# Nanobody substitutions against a bacterial M67 family peptidase

Target, the M67 family peptidase: MKNETLTLAAHLIEAMIEHARNELPNECCGVLIGRYGVFERAIPITSIHPSPDSYFMSPEEQIEIFTELGKSGESFLGIYHSHPDGPAFPSGMDLKLAFHPEAVYLIISLKDRNHPEVRAYRIERENLSEILINTTAG

Starting nanobody, numbered sequentially along its chain: QVQLVESGGGLVQPGGSLRLSCVASGFTSSKYVMNWFRQAPGKEREFVAGVDVSRDSTYYADSVKGRFTVSRDDAKNTVYLQMNSLKPEDTGVYYCKRRKIREADPLWGQGTQVTVSS

The predicted pose of the binder on its target:
């Protein structure tokens, strides 16, 4: 009852996993955009401090994307990043740096390289709640 | 199609220097990140240093900060890695990797061997 659910097309999950694999051994990051709460695109963003246990989204890429959203009418819906060797669960630093309470935070774990795990969260002033992912075909 | 070719590797004594080159052939975009990675025998590939070409911003792994410098020559479509104060731990195959901004699919070079013998 109290668990929030979101719907993601399989190809978006696959795209985020592929991005995470391609950035190994470092964390990847990116944004999710769409309309009326429907996730439509996952956009890779450069982490400007490449590290296996942290990320920092390029401010310049963020500005470019948000400018385009203002023109297209699409909305910023979420942020994703990967944990190469950790679980699909926010670290203490992830909680402290989650400045977008309106966004869904997705974490891709590659701890088991053969079985990636993707989980979603709402993060608000370090309060964490998991969002259950309903994956659709497509 | 763009191809990446690394060169400049070799055998060097501890404390020595090498400069690696990564030359991009073919038509290239101005919006990309070029990273250097290295892989020692029996270990996973690790990030070394990189440059965001569109912003002229450079980044370094902690293990190489102060010893390695990334630079570029846009007229030659080349990114360099200057490696000073080399240590045996720096031994490995060095790769350049290019990723276009907003795209996940990278292009890798074939690598160049760096050996720092004690």
């Amino acid at each position: 009852m109290k668990n929030e659910t979101l719907t993601l097309a399989a190809h978006l999950i696959e795209a985020m996993i592929e991005h995470a694999r391609n950035e190994l051994p470092n964390e990847c990051c990116g944004v999710l955009i769409g309309r009326y709460g429907v996730f439509e695109r996952a956009i890779p963003i450069t982490s400007i401090h490449p590290s296996p246990d942290s990320y920092f989204m390029s401010p310049e890429e963020q500005i470019e994307i948000f400018t385009e959203l203002g023109k297209s009418g699409e909305s910023f819906l979420g942020i994703y990043h990967s944990h190469p060797d950790g679980p699909a669960f926010p670290s203490g630093m992830d909680l402290k740096l989650a400045f977008h309470p309106e966004a869904v935070y997705l974490i891709i774990s590659l701890k088991d390289r053969n079985h990636p795990e993707v989980r979603a969260y709402r993060i608000e002033r370090e309060n964490l709640s998991e969002i259950l992912i309903n994956t659709t075909a497509g | 199609q763009v191809q990446l070719v690394e060169s400049g590797g070799g055998l060097v004594q501890p404390g020595g220097s090498l400069r690696l080159s990564c030359v991009a052939s073919g038509f290239t975009s101005s919006k990309y990140v070029m990273n250097w990675f290295r892989q020692a025998p029996g270990k996973e590939r690790e990030f070394v240093a990189g440059v965001d070409v569109s912003r002229d911003s450079t980044y370094y792994a902690d293990s190489v900060k102060g010893r390695f410098t990334v630079s570029r020559d846009d007229a030659k479509n080349t990114v360099y890695l200057q490696m000073n104060s080399l240590k045996p731990e720096d031994t490995g195959v060095y790769y350049c990797k290019r990723r276009k901004i907003r795209e996940a699919d990278p292009l890798w070079g074939q690598g160049t061997q760096v050996t720092v013998s004690s």

All structures and binding effects here are predicted by computation, not measured experimentally.

## Y to N at position 59, R to H at position 102

How do these CDR2 and CDR3 substitutions compare with the starting nanobody?

Result: Predicted affinity falls sharply, so the starting design remains the running best. Y59 packs against target I48 and P50, while R102 lies against target I43 and forms salt bridges with E64 and E68. The variant cannot be placed reliably, and either substitution could be responsible.

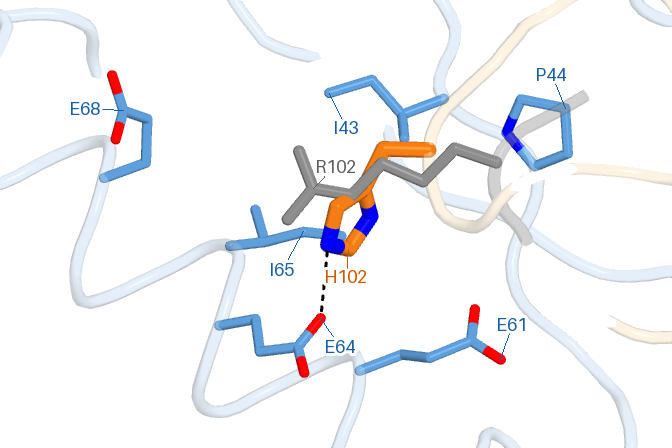
R to H at position 102 near target I43, E64 and E68, with the old side chain gray, the new orange and target residues blue. The close-ups each come from a single predicted structure, whose polar contacts are dashed; the text counts only contacts that most of the models share.

## K to R at position 31, D to Y at position 52

What follows from changing CDR1 and CDR2 together?

Result: Computed binding goes up, and both substitutions carry forward. K31 has no persistent contact, whereas R31 forms a salt bridge with target E64. D52 puts a negative charge beside target E61; Y52 removes it, packs against target T46 and E61, and hydrogen-bonds to S58 and E61. Both plausibly suit this acidic surface.

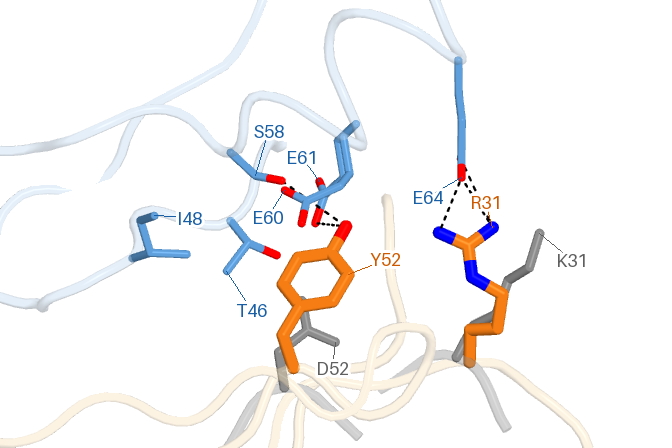
K to R at position 31 and D to Y at position 52, with target T46, S58, E61 and E64.

## Y to E at position 59, D to S at position 105

What happens when CDR2 gains an acid and CDR3 loses one?

Result: Predicted affinity increases, making this the running best. E59 gives up tyrosine's packing on target I48, keeps H49 and P50, and hydrogen-bonds to H49. D105 hydrogen-bonds to target N22 but sits near acidic E18; neutral S105 only grazes N22. Relief of repulsion may contribute.

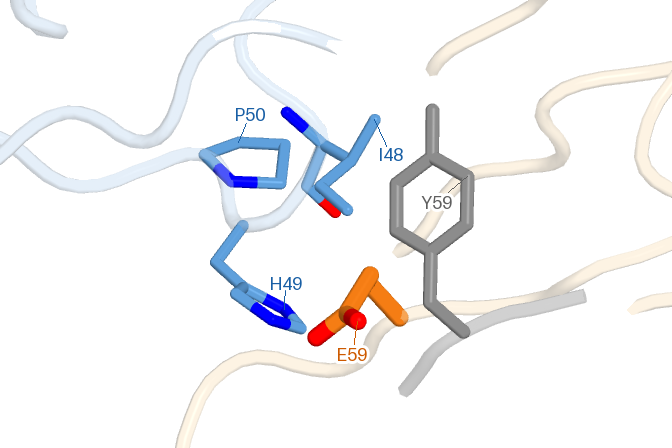
Y to E at position 59 beside target I48, H49 and P50.

## R to Q at position 102

Can a neutral polar side chain replace this CDR3 arginine?

Result: The substitution is computed to be strongly unfavorable and is dropped. Glutamine cannot reproduce the salt bridges to target E64 and E68, and no dependable pose emerges. The positive charge probably anchors the loop to this helix.

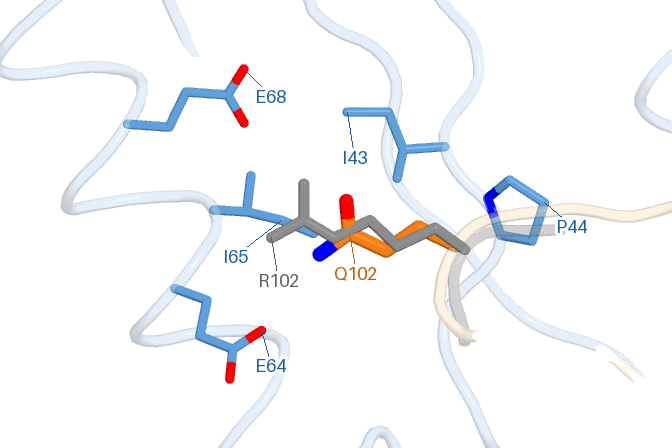
R to Q at position 102 near target I43, E64 and E68.

## E to Y at position 59, A to P at position 104

How does tyrosine in CDR2 fare alongside proline in CDR3?

Result: Computed binding goes down steeply, and neither is kept. Y59 regains target I48 but loses the H49 hydrogen bond. P104 retains alanine's packing on target H19 and backbone hydrogen bond to N22, adding contact with P44. Binder Y52 stops packing on target S58. These modest changes do not explain so large a decline.

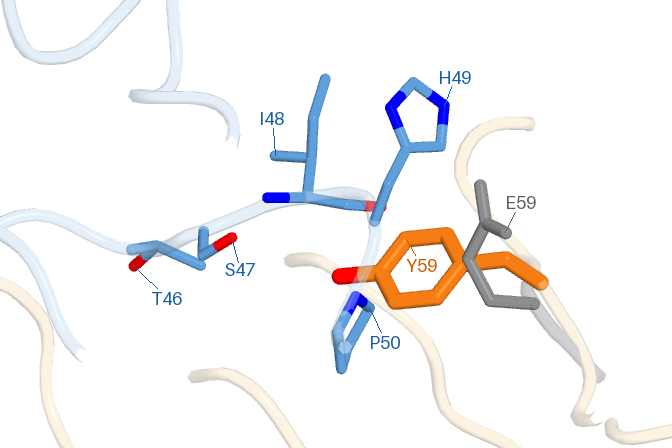
E to Y at position 59 with target I48, H49 and P50.

## E to W at position 59

What does a large aromatic side chain do at this CDR2 site?

Result: Predicted affinity rises, and W59 joins the running best. It trades glutamate's contacts with target H49 for packing across T46, I48 and P50. The broad indole ring seems to suit this largely nonpolar patch, even though binder F37, E44 and Y52 lose contact with target P25, R113 and T46, respectively.

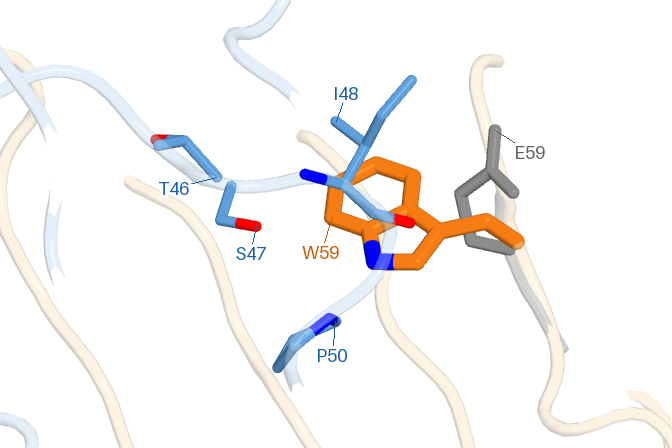
E to W at position 59 near target T46, I48 and P50, with the old binder superimposed on the new pose.

## Y to M at position 52, S to V at position 57

How does a more hydrophobic CDR2 perform?

Result: The pair is computed to be highly unfavorable, leaving the running best unchanged. M52 packs on target T46 but lacks tyrosine's hydrogen bonds to S58 and E61. V57 loses serine's hydrogen bond to target E60. Binder F37 and E44 recover their contacts, but apparently cannot make up for the missing hydroxyl groups.

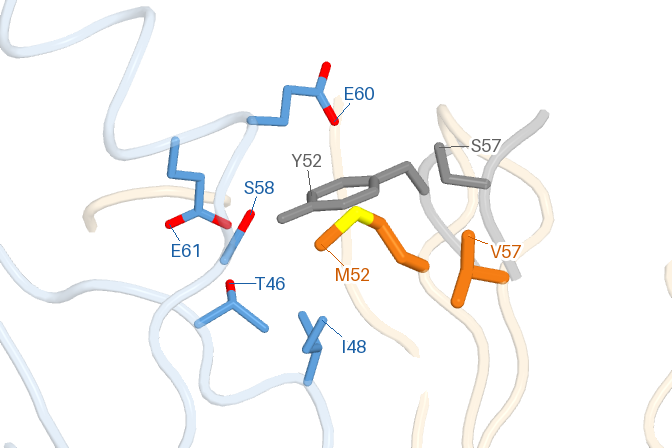
Y to M at position 52 and S to V at position 57, with target T46, S58, E60 and E61.

## S to T at position 57, W to Y at position 59

What is the effect of these chemically conservative CDR2 substitutions?

Result: Predicted affinity decreases greatly, so both are discarded. Despite its hydroxyl, T57 loses the hydrogen bond to target E60, and binder R55 loses its salt bridge there. Y59 covers only target I48, where tryptophan also reaches T46 and P50. Either side chain's shape may matter.

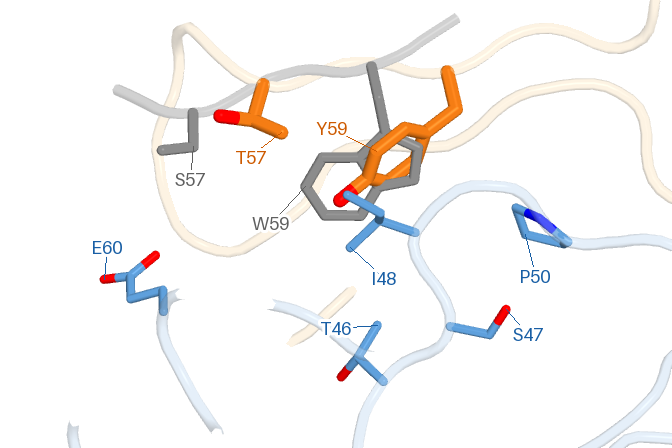
S to T at position 57 and W to Y at position 59, near target T46, I48, P50 and E60.

## R to H at position 55, P to R at position 106

What happens when CDR2 loses an arginine and CDR3 gains one?

Result: This variant is computed to be favorable and becomes the running best. H55 replaces arginine's packing and salt bridge at target E60 with a hydrogen bond. R106 rests on target N22, as proline does, and binder E44 gains packing on target P25. The contacts offer no clear reason for the gain.

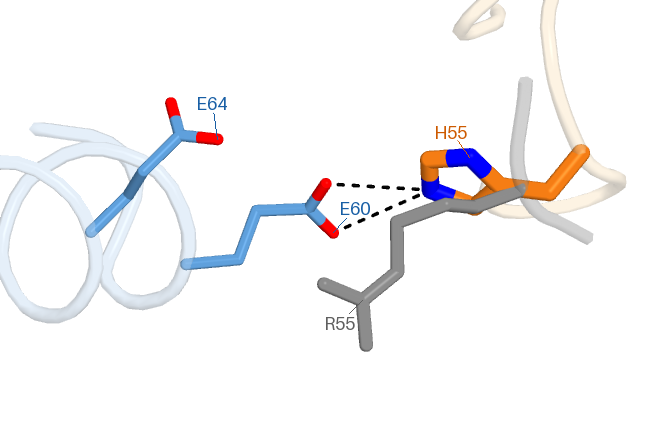
R to H at position 55 near target E60 and E64.

## R to K at position 31, R to K at position 99

Is lysine interchangeable with arginine in CDR1 and CDR3?

Result: Predicted affinity falls a long way, and both arginines stay. K31 preserves the salt bridge to target E64. K99 exchanges a hydrogen bond with target T46 for packing and a salt bridge at E23. Among other shifts, binder Y52 loses its hydrogen bond to target S58. Conserving charge appears insufficient, though the cause is unresolved.

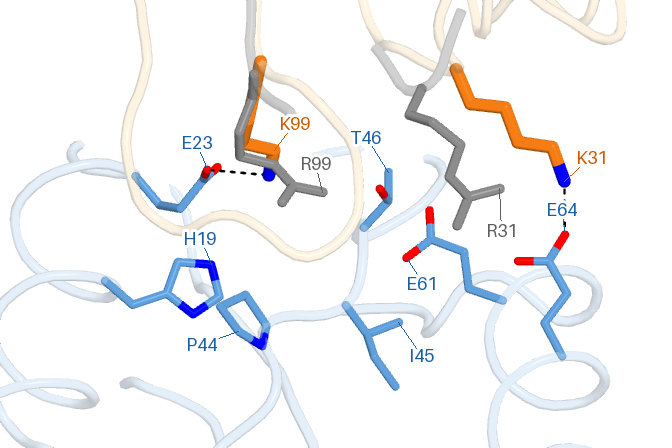
R to K at positions 31 and 99, with target E23, T46 and E64.

## W to Y at position 59, S to F at position 105

How do a smaller CDR2 ring and a new CDR3 ring combine?

Result: Computed binding goes down sharply, and neither carries forward. W59 packs on target T46 and I48, while S105 just brushes target N22. The variant has no trustworthy pose, so lost packing or added bulk are only possible explanations.

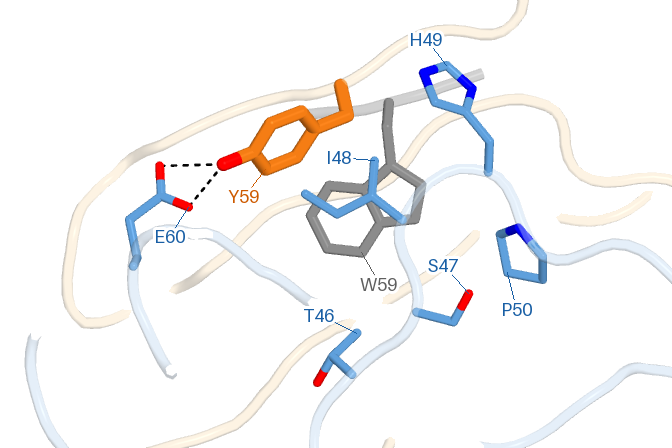
W to Y at position 59 near target T46, I48 and P50.

## R to L at position 99, I to G at position 101

How does CDR3 respond to these uncharged replacements?

Result: Predicted affinity decreases markedly, and the running best stands. R99 hydrogen-bonds to target T46, which leucine's side chain cannot do. I101 packs on target E61, while glycine has no side chain and may loosen the loop. The variant's placement is uncertain, and the effects cannot be separated.

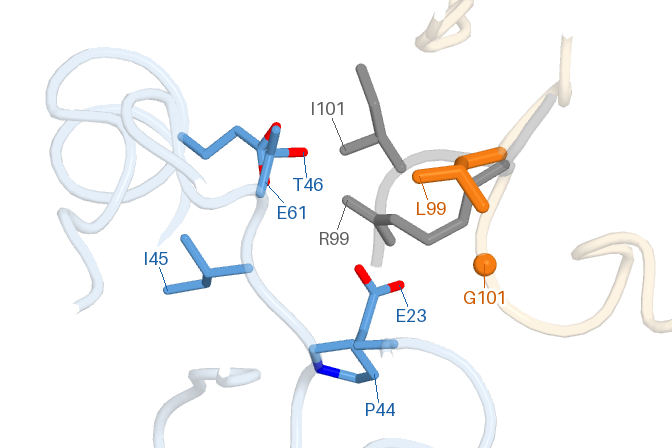
R to L at position 99 and I to G at position 101 near target T46 and E61, with the variant superimposed on the earlier pose.

## Y to P at position 52, R to G at position 106

What do proline in CDR2 and glycine in CDR3 do?

Result: Together they are computed to be very unfavorable and are not retained. Neither holds a lasting contact. Tyrosine's hydrogen bonds to target S58 and E61 disappear, as does arginine's packing on target N22. Binder H55 also loses its bond to target E60, suggesting wider disturbance of CDR2.

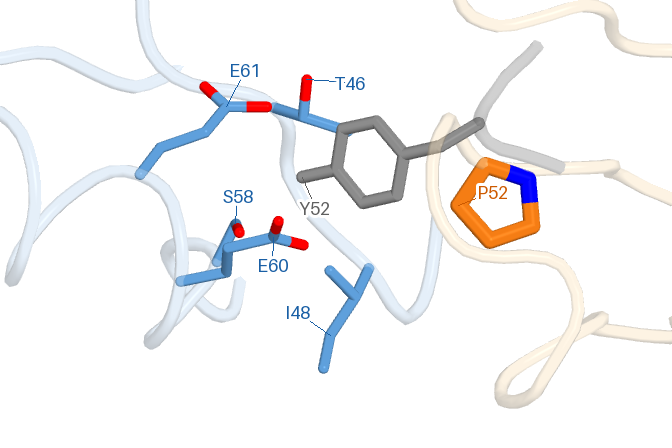
Y to P at position 52 with target S58, E60 and E61.

## R to A at position 102

What if this CDR3 side chain shrinks to a methyl group?

Result: Predicted affinity falls steeply, so R102 stays. Alanine lacks the reach to pack on target I43 and the charge to pair with E64 and E68. As with glutamine, no reliable complex emerges, supporting an anchoring role for arginine.

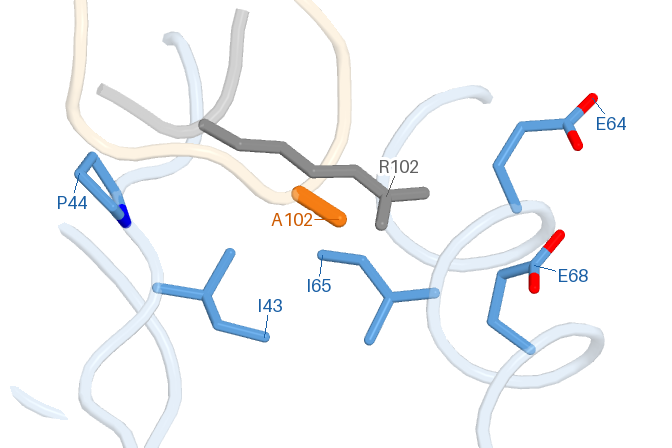
R to A at position 102 near target I43, E64 and E68.

## S to D at position 105

What does restoring the original CDR3 aspartate do?

Result: Computed binding goes down substantially, and serine stays. Both residues only skim target N22, so direct contacts do not explain it. Repulsion is plausible, since D105 lies near target E18 in an earlier design. Serine may therefore account for some of the gain when it arrives with E59.

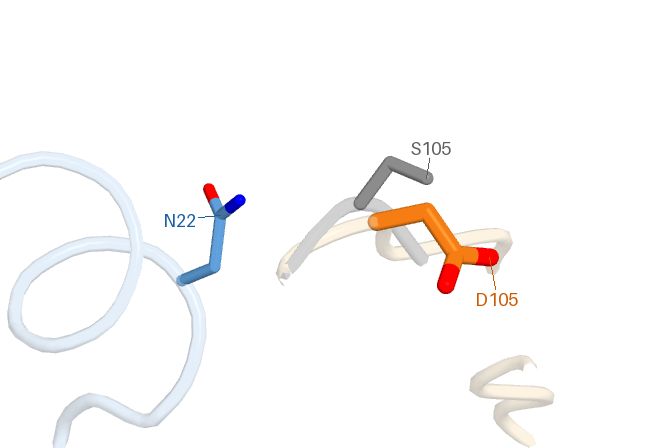
S to D at position 105 beside target N22.

## The overall best design

Its predicted affinity increases greatly over the start, with a confidently modelled interface. It carries the substitutions giving R31, Y52, H55, W59, S105 and R106.

Sequence: QVQLVESGGGLVQPGGSLRLSCVASGFTSSRYVMNWFRQAPGKEREFVAGVYVSHDSTWYADSVKGRFTVSRDDAKNTVYLQMNSLKPEDTGVYYCKRRKIREASRLWGQGTQVTVSS

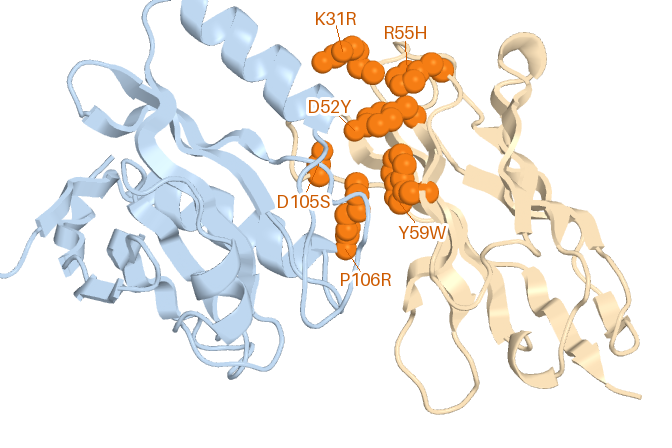
The final complex, with the target pale blue, the binder pale orange and side chains that differ from the start as orange spheres.

## What the predictions favor

The predictions favor a binder that meets this acidic surface with positive charges and hydrogen-bond donors. The clearest case is binder R102, paired with target E64 and E68. Binder R31 also reaches E64, K97 pairs with target E23, and R99 hydrogen-bonds to target T46.

In CDR2, they favor tryptophan at position 59 over target T46 and I48. Tyrosine at position 52, bonding to target S58 and E61, and histidine at 55, bonding to E60, also appear suitable, though each is tested only alongside other substitutions. In CDR3, I101 packs on target E61, while A104 and R106 contact target N22.

Avoid neutral replacements for R102 and aspartate at position 105, where small, uncharged serine does better. Treat conservative swaps cautiously: pairs involving R to K or W to Y are computed to be strongly unfavorable.